Biochemist: What surface of the target, an actinomycete acetyltransferase, does this nanobody cover?

Structural biologist: A patch of helices, strands and loops rich in acidic and aromatic residues, plus the arginine-rich tail. All structures and changes in binding here are computed, with no confirmation by measurement.

Biochemist: The target is: MSEVKIRPTVGVAEYPELVKIWRSSVDASHDFLSEQDRDAIESKLASDYFPAVDLWVAELDGQPIGFSGVADGNLEMLFIAAAERGTGVGSALLAHAVRELGAIAVDVNEQNQQATAFYLNRGFEVTGRSDTDEAGRPYPLLHLKISRARPRPSRRRSGGWRQQ

The starting binder, our first reference, is: QVQLQESGGGVVGPGGSLRLACAFSGRIPSVRVTAWFRQTPGEERDFVAAITQRGGRTSYGDFVEGRFTITRDNAKNTVNLQMNFLKPEDTADYYCAAFGSLQGGIFTVYWGQGTQVTVSS

Computed backbone of the complex, before any changes:
């Protein structure tokens, strides 16, 4: 069987495929999120959000099947194509983000119990809670932090992000 | 609520330089990344540069080709874009954006009003 490869995004040309992955994941796991909110977020992923994070893509047989996005020690994105859920891709992307990208923190919707369990089972612990998201919407967030000594991030990484 | 104000735009000849500043004011939530984008009328917005809140890590759009430098000045609470070797193609409205948490399916971006850069040939 083919092996999952984790690589930096190839850039803007790949963003449409990552948007499809995002939408499939959110439709499967974020039933608390209104369709209007999903559409609004989706419409800004490629233009606004993807450029703001260090994107890494999980690839199987040449096809993107998941991705992560890290900014400033925070895991801002971790999304797996719905058809690939439960296959270990999420664990591989998380381990990579912690070990190679210096991720130490993640926020997760409290209403997404599966995602919360995923992080708690992988060395994160709850350190706080917000009653709303940062826009004031009624989507409470749990704030999680890795409970072990964090890996040291590389001073140089592949892709478009560099130490200044 | 955070408010962003760009400054430093203007008119310059080819090969010239400009320095844009993005000043933050108001209540500042957990901003993780500050970025510059640009847009010409009738075209999609282009990513120019981004810098993380703490680590000073930076990213640049391909068209920048080493000509621009994004920096953070914590004393002035600004994020600056030094633009060197300007070309007519760099003519655009330049916008500053601040990004809060993106995890959890909810994304918040705070935009400035923009500053015009014109590079006349």
């Amino acid at each position: 069987m083919s092996e999952v490869k984790i690589r930096p995004t190839v850039g803007v040309a790949e963003y449409p495929e990552l948007v499809k992955i995002w939408r499939s994941s959110v439709d499967a796991s974020h039933d608390f999120l209104s369709e209007q909110d999903r559409d609004a977020i989706e419409s800004k992923l490629a233009s606004d959000y993807f450029p703001a994070v260090d994107l890494w893509v999980a690839e199987l047989d040449g096809q993107p099947i998941g991705f992560s996005g890290v900014a400033d020690g925070n895991l801002e994105m971790l999304f797996i194509a719905a058809a690939e859920r439960g296959t270990g891709v999420g664990s591989a992307l998380l381990a990579h983000a912690v070990r190679e990208l210096g991720a130490i923190a993640v926020d997760v919707n409290e209403q997404n119990q599966q995602a919360t369990a995923f992080y708690l089972n992988r060395g994160f612990e709850v350190t706080g809670r917000s009653d709303t998201d940062e826009a004031g919407r009624p989507y409470p967030l749990l704030h999680l932090k890795i409970s072990r000594a964090r890996p040291r991030p590389s001073r140089r990484r592949s892709g478009g992000w560099r130490q200044q | 609520q955070v408010q962003l104000q760009e400054s430093g735009g203007g008119v310059v000849g080819p090969g010239g330089s400009l320095r844009l500043a993005c000043a933050f004011s108001g209540r500042i939530p957990s901003v993780r990344v500050t970025a510059w984008f640009r847009q010409t009328p009738g075209e999609e917005r282009d990513f120019v540069a981004a810098i993380t809140q703490r680590g000073g890590r930076t990213s640049y759009g391909d068209f920048v080709e080493g000509r621009f430098t994004i920096t953070r000045d914590n004393a002035k609470n600004t994020v600056n874009l030094q633009m060197n070797f300007l070309k007519p193609e760099d003519t655009a409205d330049y916008y500053c954006a601040a990004f809060g948490s993106l995890q959890g399916g909810i994304f918040t971006v705070y935009w400035g009003q923009g500053t015009q850069v014109t590079v006349s040939s």

Numbering is sequential along each chain, not by an antibody scheme. True or false: with Gly104→Val in CDR3, the binder no longer binds as well as the reference.

Structural biologist: False; it is predicted to bind better. Glycine only grazes the target's His30, Asp107 and Asn109, whereas valine nestles against its Trp22, Val26, His30 and Phe79. Filling this largely nonpolar space probably explains the gain. This becomes the reference.

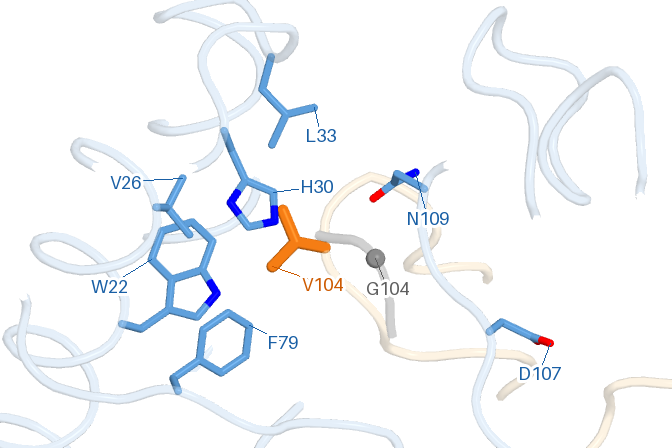
Gly104→Val near the target's Trp22, Val26, His30 and Phe79, with the old side chain gray, the new orange and target residues blue. The close-ups each come from a single predicted structure, whose polar contacts are dashed; the text follows the consensus of the predictions, so the two can differ.

Biochemist: Does the variant with Arg32→Lys in CDR1, plus Phe99→Ala and Gly100→Phe in CDR3, bind less well than the reference?

Structural biologist: Yes, far less well by prediction. No reliable complex emerges, so only the old contacts offer clues. Arg32 forms salt bridges with the target's Glu76 and Asp107, Phe99 lies against its Asp48 and Ala52, and Gly100 has little contact. No single edit can be blamed.

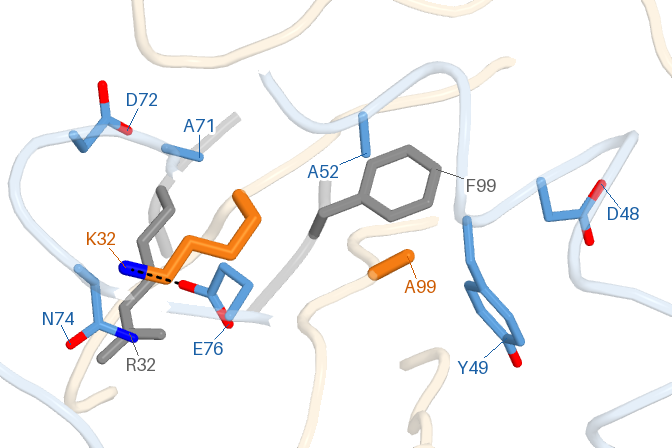
Arg32→Lys and Phe99→Ala, with the target's Asp48, Ala52, Asn74 and Glu76.

Biochemist: Would Ser30→Tyr in CDR1 with Gly56→Ser in CDR2 be preferred for engaging the target?

Structural biologist: No, the reference is predicted to bind far better. Tyr30 loses serine's hydrogen bond to the target's Glu134. Ser56 gains one to its Asp72, but the binder's Gly55 and Arg57 lose contacts with the tail. Those losses may outweigh the new bond.

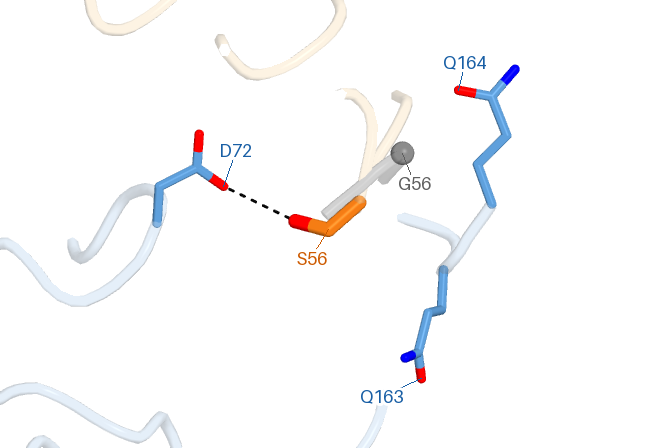
Gly56→Ser beside the target's Asp72, Gln163 and Gln164.

Biochemist: Gln53→Glu in CDR2 with Phe99→Lys: keep or toss?

Structural biologist: Toss; predicted binding worsens greatly, and the binder cannot be placed with confidence. Gln53 sits at the edge of the target's Asp72, which could repel a glutamate. Lys99 replaces the ring covering the target's Asp48 and Ala52 with a flexible, charged chain. Either could be responsible.

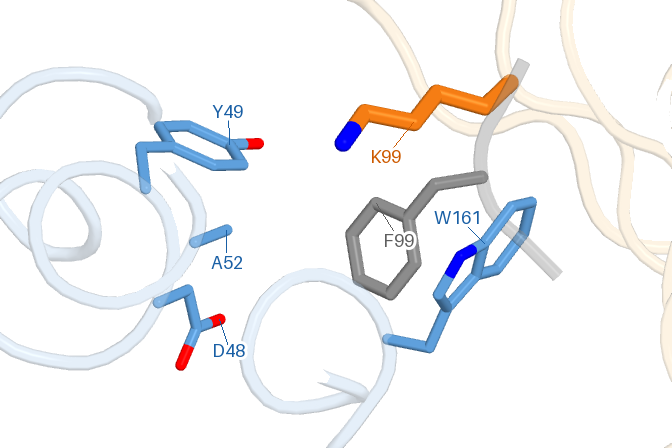
Phe99→Lys, with the target's Asp48, Tyr49 and Ala52.

Biochemist: Do Ser30→Leu, Gly56→Trp and Phe99→Leu together enhance binding?

Structural biologist: No, they sharply reduce predicted binding. Leu30 touches the target's Glu134 but cannot hydrogen-bond as serine does. Trp56 leans on its Asp72, and Leu99 trades its Asp48 and Ala52 for Tyr49. The binder shifts position, suggesting that the new shapes fit the original arrangement poorly.

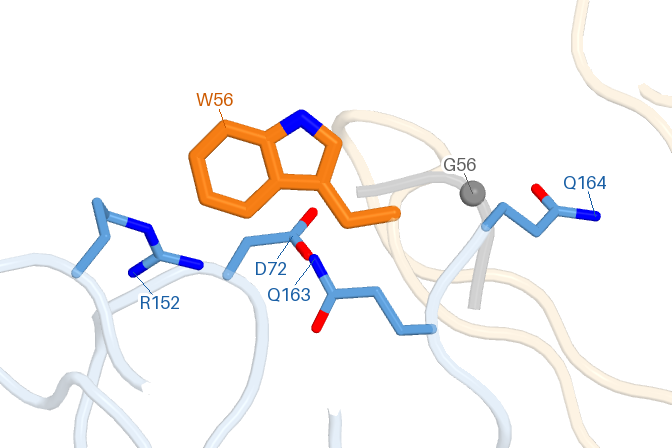
Gly56→Trp near the target's Asp72, Gln163 and Gln164.

Biochemist: True or false: with Thr52→Ile in CDR2, plus Gly100→Ala and Gln103→Lys in CDR3, the binder no longer binds as well.

Structural biologist: True, it is predicted to bind far less well. Ile52 keeps threonine's contacts, and Ala100 adds none. Lys103 reaches the target's Leu141 but loses glutamine's hydrogen bond to the target's Asp107 backbone. Some tail contacts also go, though these changes hardly explain so large a drop.

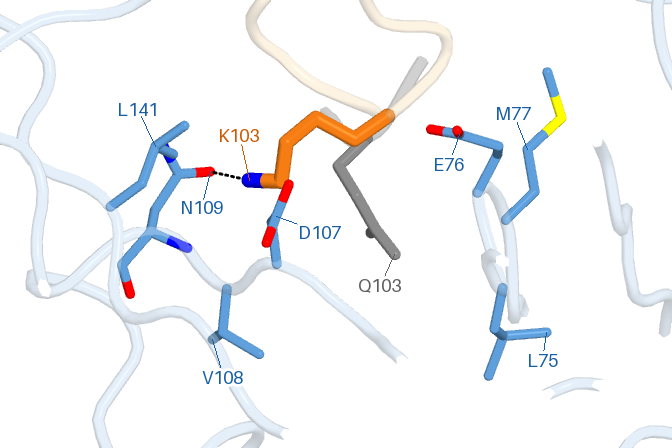
Gln103→Lys among the target's Glu76, Asp107 and Leu141.

Biochemist: Does the variant with Gly55→Thr in CDR2 and Phe107→Pro in CDR3 bind less well?

Structural biologist: No, it is predicted to bind better. Thr55 adds backbone and side-chain hydrogen bonds to the target's Asp72, which also gains bonds from the binder's Thr52 and Gln53. Pro107 gives up the target's Met77 but keeps its Ile41 and Tyr49. The richer network or a stiffer CDR3 may help. Both edits enter the reference.

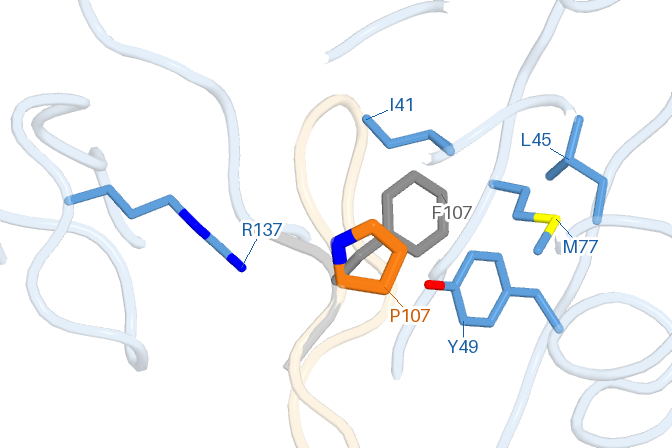
Phe107→Pro, with the target's Ile41, Tyr49 and Met77.

Biochemist: Would Arg32→Asn, Thr52→Tyr and, in CDR3, Ile106→Asn be preferred?

Structural biologist: No, the reference binds far better in the prediction. Asn32 offers hydrogen bonds but loses the salt bridges to the target's Glu76 and Asp107. Tyr52 leaves its Asp72 and Trp161, while Asn106, unlike isoleucine, hydrogen-bonds to its Arg137. Neutral polar contacts seem a poor exchange for charge pairing and a close fit.

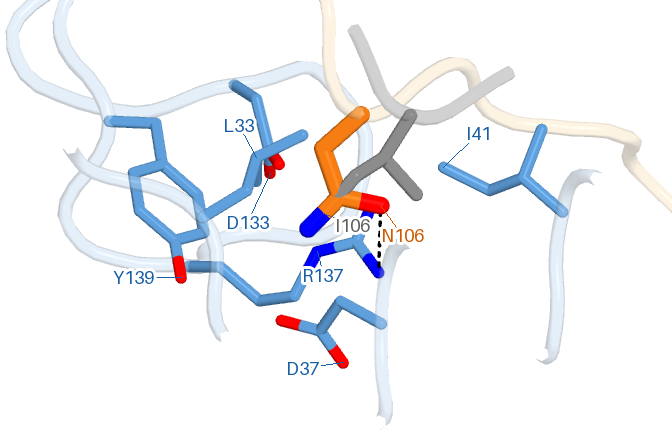
Ile106→Asn near the target's Leu33, Arg137 and Tyr139.

Biochemist: Thr55→Leu and Arg57→Trp in CDR2, with Gln103→Ser: keep or toss?

Structural biologist: Keep; predicted binding improves, so all three join the reference. Leu55 retains the backbone bond to the target's Asp72, though not threonine's other bonds. Trp57 extends arginine's tail contacts to the target's Arg155 and Arg157, plausibly because an uncharged ring suits these positive neighbors. Ser103 hydrogen-bonds to the target's Glu76 and Asp107, which glutamine by now only brushes. The credit cannot be divided.

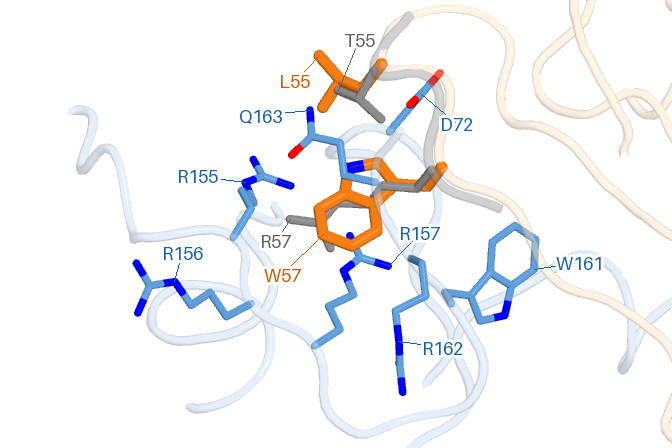
Arg57→Trp and Thr55→Leu, with the target's Asp72, Arg155, Arg157 and Trp161.

Biochemist: Does Ser59→Tyr in CDR2 enhance binding?

Structural biologist: No, predicted binding is about the same. Serine touches the target's Trp161, and tyrosine also reaches its Pro51 and Gly160. There is apparently room for a ring, but the extra contact brings no clear benefit. Serine stays.

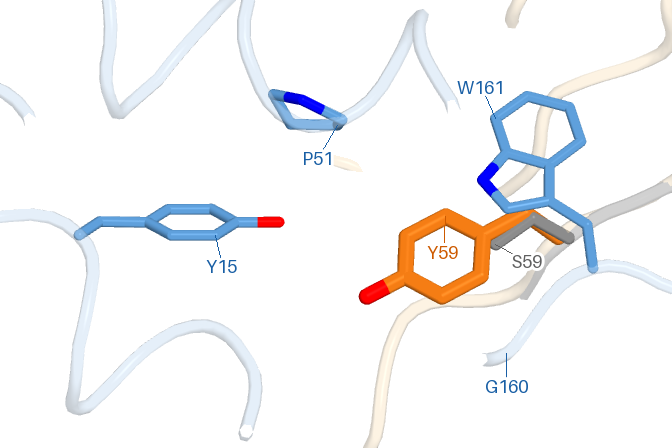
Ser59→Tyr beside the target's Pro51, Gly160 and Trp161.

Biochemist: True or false: with Trp57→Arg and, in CDR3, Leu102→Phe, the binder no longer binds as well.

Structural biologist: True, it is expected to bind less well. Arg57 loses the target's Arg155 and Trp161 and brings a positive charge near its Arg157. Phe102 adds the target's Val53 and Met77 to leucine's contacts. Repulsion at the tail is a plausible cause, although the phenylalanine could contribute.

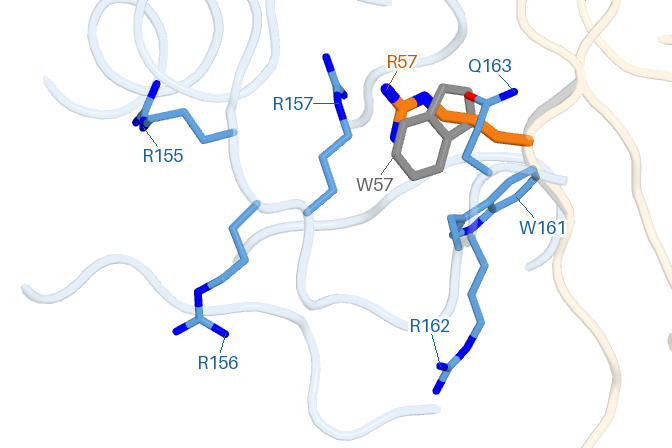
Trp57→Arg amid the target's Arg155, Arg157, Trp161 and Arg162.

Biochemist: Does the variant with Gly56→Leu, Ser59→Leu and, in CDR3, Ser101→Arg bind less well?

Structural biologist: Yes, less well by prediction. Arg101 keeps serine's backbone bond and adds salt bridges to the target's Asp107 and Glu134. Leu59 adds the target's Gly160, and Leu56 only skims the tail. The binder's Gln53 loses its bond to the target's Asp72, so CDR2 may be strained, but the contacts leave the cause unclear.

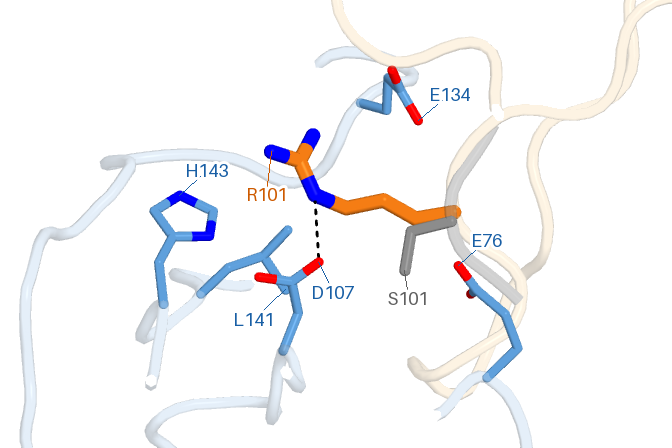
Ser101→Arg near the target's Asp107 and Glu134.

Biochemist: Would Ser103→Arg be preferred over the reference?

Structural biologist: No; neither is predicted to bind noticeably better. Arginine keeps hydrogen bonds to the target's Glu76 and Asp107 and extends to its Val106 and Tyr119. A few contacts elsewhere come and go, and the longer reach seems to bring no net gain. The reference stands.

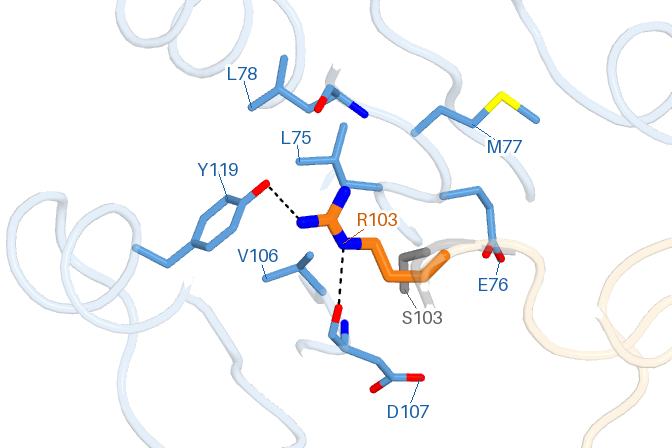
Ser103→Arg among the target's Glu76, Val106, Asp107 and Tyr119.

Biochemist: Ser30→Asp, Ile106→Phe and Pro107→Lys: keep or toss?

Structural biologist: Toss; predicted binding worsens. Asp30, like serine here, hardly meets the target's Glu134, but it brings a like charge. Phe106 touches more of the target than isoleucine, including Phe32. Lys107 swaps proline's packing against the target's Ile41 and Tyr49 for a backbone bond to Tyr49. That lost nonpolar contact may matter.

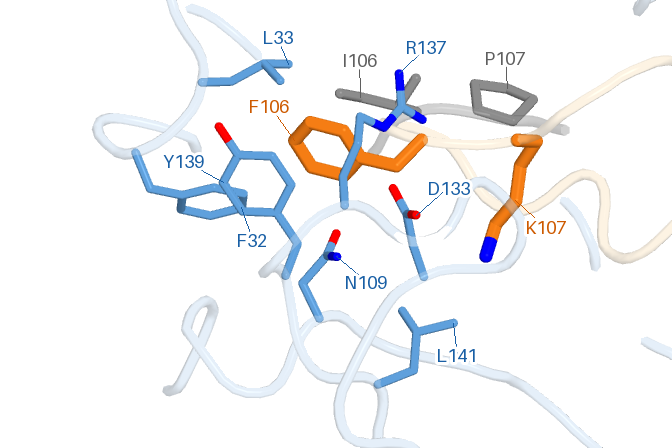
Ile106→Phe and Pro107→Lys, with the target's Phe32, Leu33, Arg137 and Tyr139.

Biochemist: Does Ser103→Gly enhance binding?

Structural biologist: No, computed binding is essentially unaltered, and serine stays. Glycine drops the bond to the target's Asp107 but keeps the backbone pairing with its Glu76. Since glycine, serine and arginine fare alike, the main chain probably matters more here than the side chain.

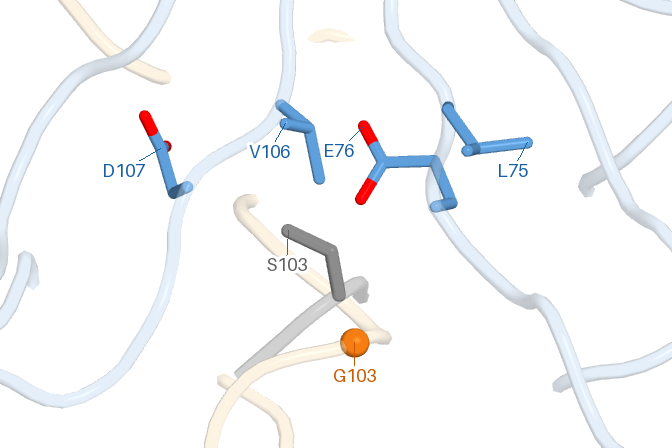
Ser103→Gly beside the target's Glu76 and Asp107.

Biochemist: True or false: with Ser103→Tyr and Val109→Trp, both in CDR3, the binder no longer binds as well.

Structural biologist: True, predicted binding is far weaker. Tyr103 keeps the backbone pairing with the target's Glu76 but loses serine's other hydrogen bonds. Trp109 spreads from the target's Tyr49 onto its Asp48, which the binder's Phe99 no longer reaches. Glycine at 103 sheds those bonds harmlessly, so crowding by either ring seems likelier.

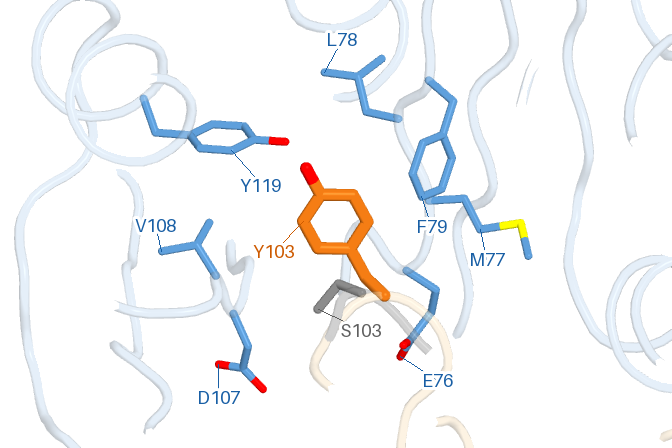
Ser103→Tyr near the target's Glu76, Met77 and Asp107.

Biochemist: Does the variant with Thr52→Tyr and Leu102→Arg bind less well?

Structural biologist: Yes, it is predicted to be far weaker. Tyr52 loses threonine's hydrogen bond to the target's Asp72 and its contact with Trp161. Arg102 gives up leucine's hold on the target's Tyr49 and Glu76, forming no salt bridge in return. Both sites appear to suit the smaller, uncharged originals.

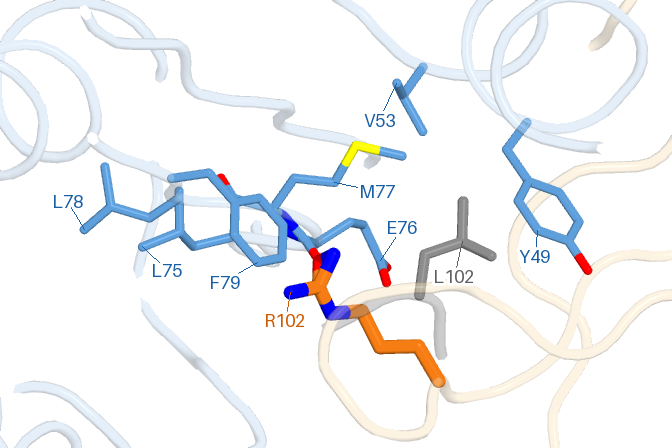
Leu102→Arg, with the target's Tyr49, Glu76 and Met77.

Biochemist: Which design is best overall?

Structural biologist: The one carrying Gly55→Leu, Arg57→Trp, Gln103→Ser, Gly104→Val and Phe107→Pro. It is predicted to bind far better than the start, with a confidently modelled interface.

Its sequence is: QVQLQESGGGVVGPGGSLRLACAFSGRIPSVRVTAWFRQTPGEERDFVAAITQRLGWTSYGDFVEGRFTITRDNAKNTVNLQMNFLKPEDTADYYCAAFGSLSVGIPTVYWGQGTQVTVSS

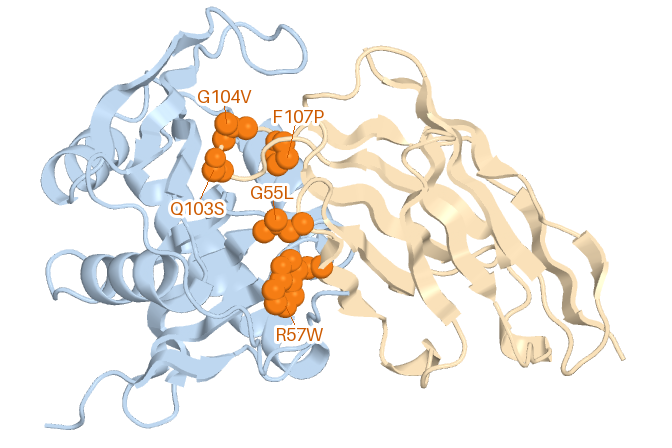
The whole final complex, target pale blue and binder pale orange, with side chains that differ from the start as orange spheres.

Biochemist: So what does this target want from a binder?

Structural biologist: In CDR3, the predictions favor compact nonpolar residues. Valine at 104 is the only improvement isolated by a single edit, although in the final model it rests against the target's Asp107 and Leu141 instead of its earlier partners. The binder's Phe99, Leu102, Pro107 and Val109 gather around the target's Tyr49, and its Ile106 meets the target's Leu33 and Tyr139. Position 103 offers its backbone to the target's Glu76 and accepts glycine, serine or arginine.

Elsewhere they favor Arg32 paired with the target's Glu76 and Asp107, and framework Arg45 with its Asp48. In CDR2, they favor Thr52 and nearby backbone groups bonding to the target's Asp72, and uncharged, aromatic Trp57 against the positive tail.

They disfavor replacing the binder's Arg32, Thr52, Gly56 or Phe99, and putting positive charge at 57, 102 or 107, though all of that evidence comes from combined edits. Extra contacts alone, as at 59 and 103, bring no predicted gain.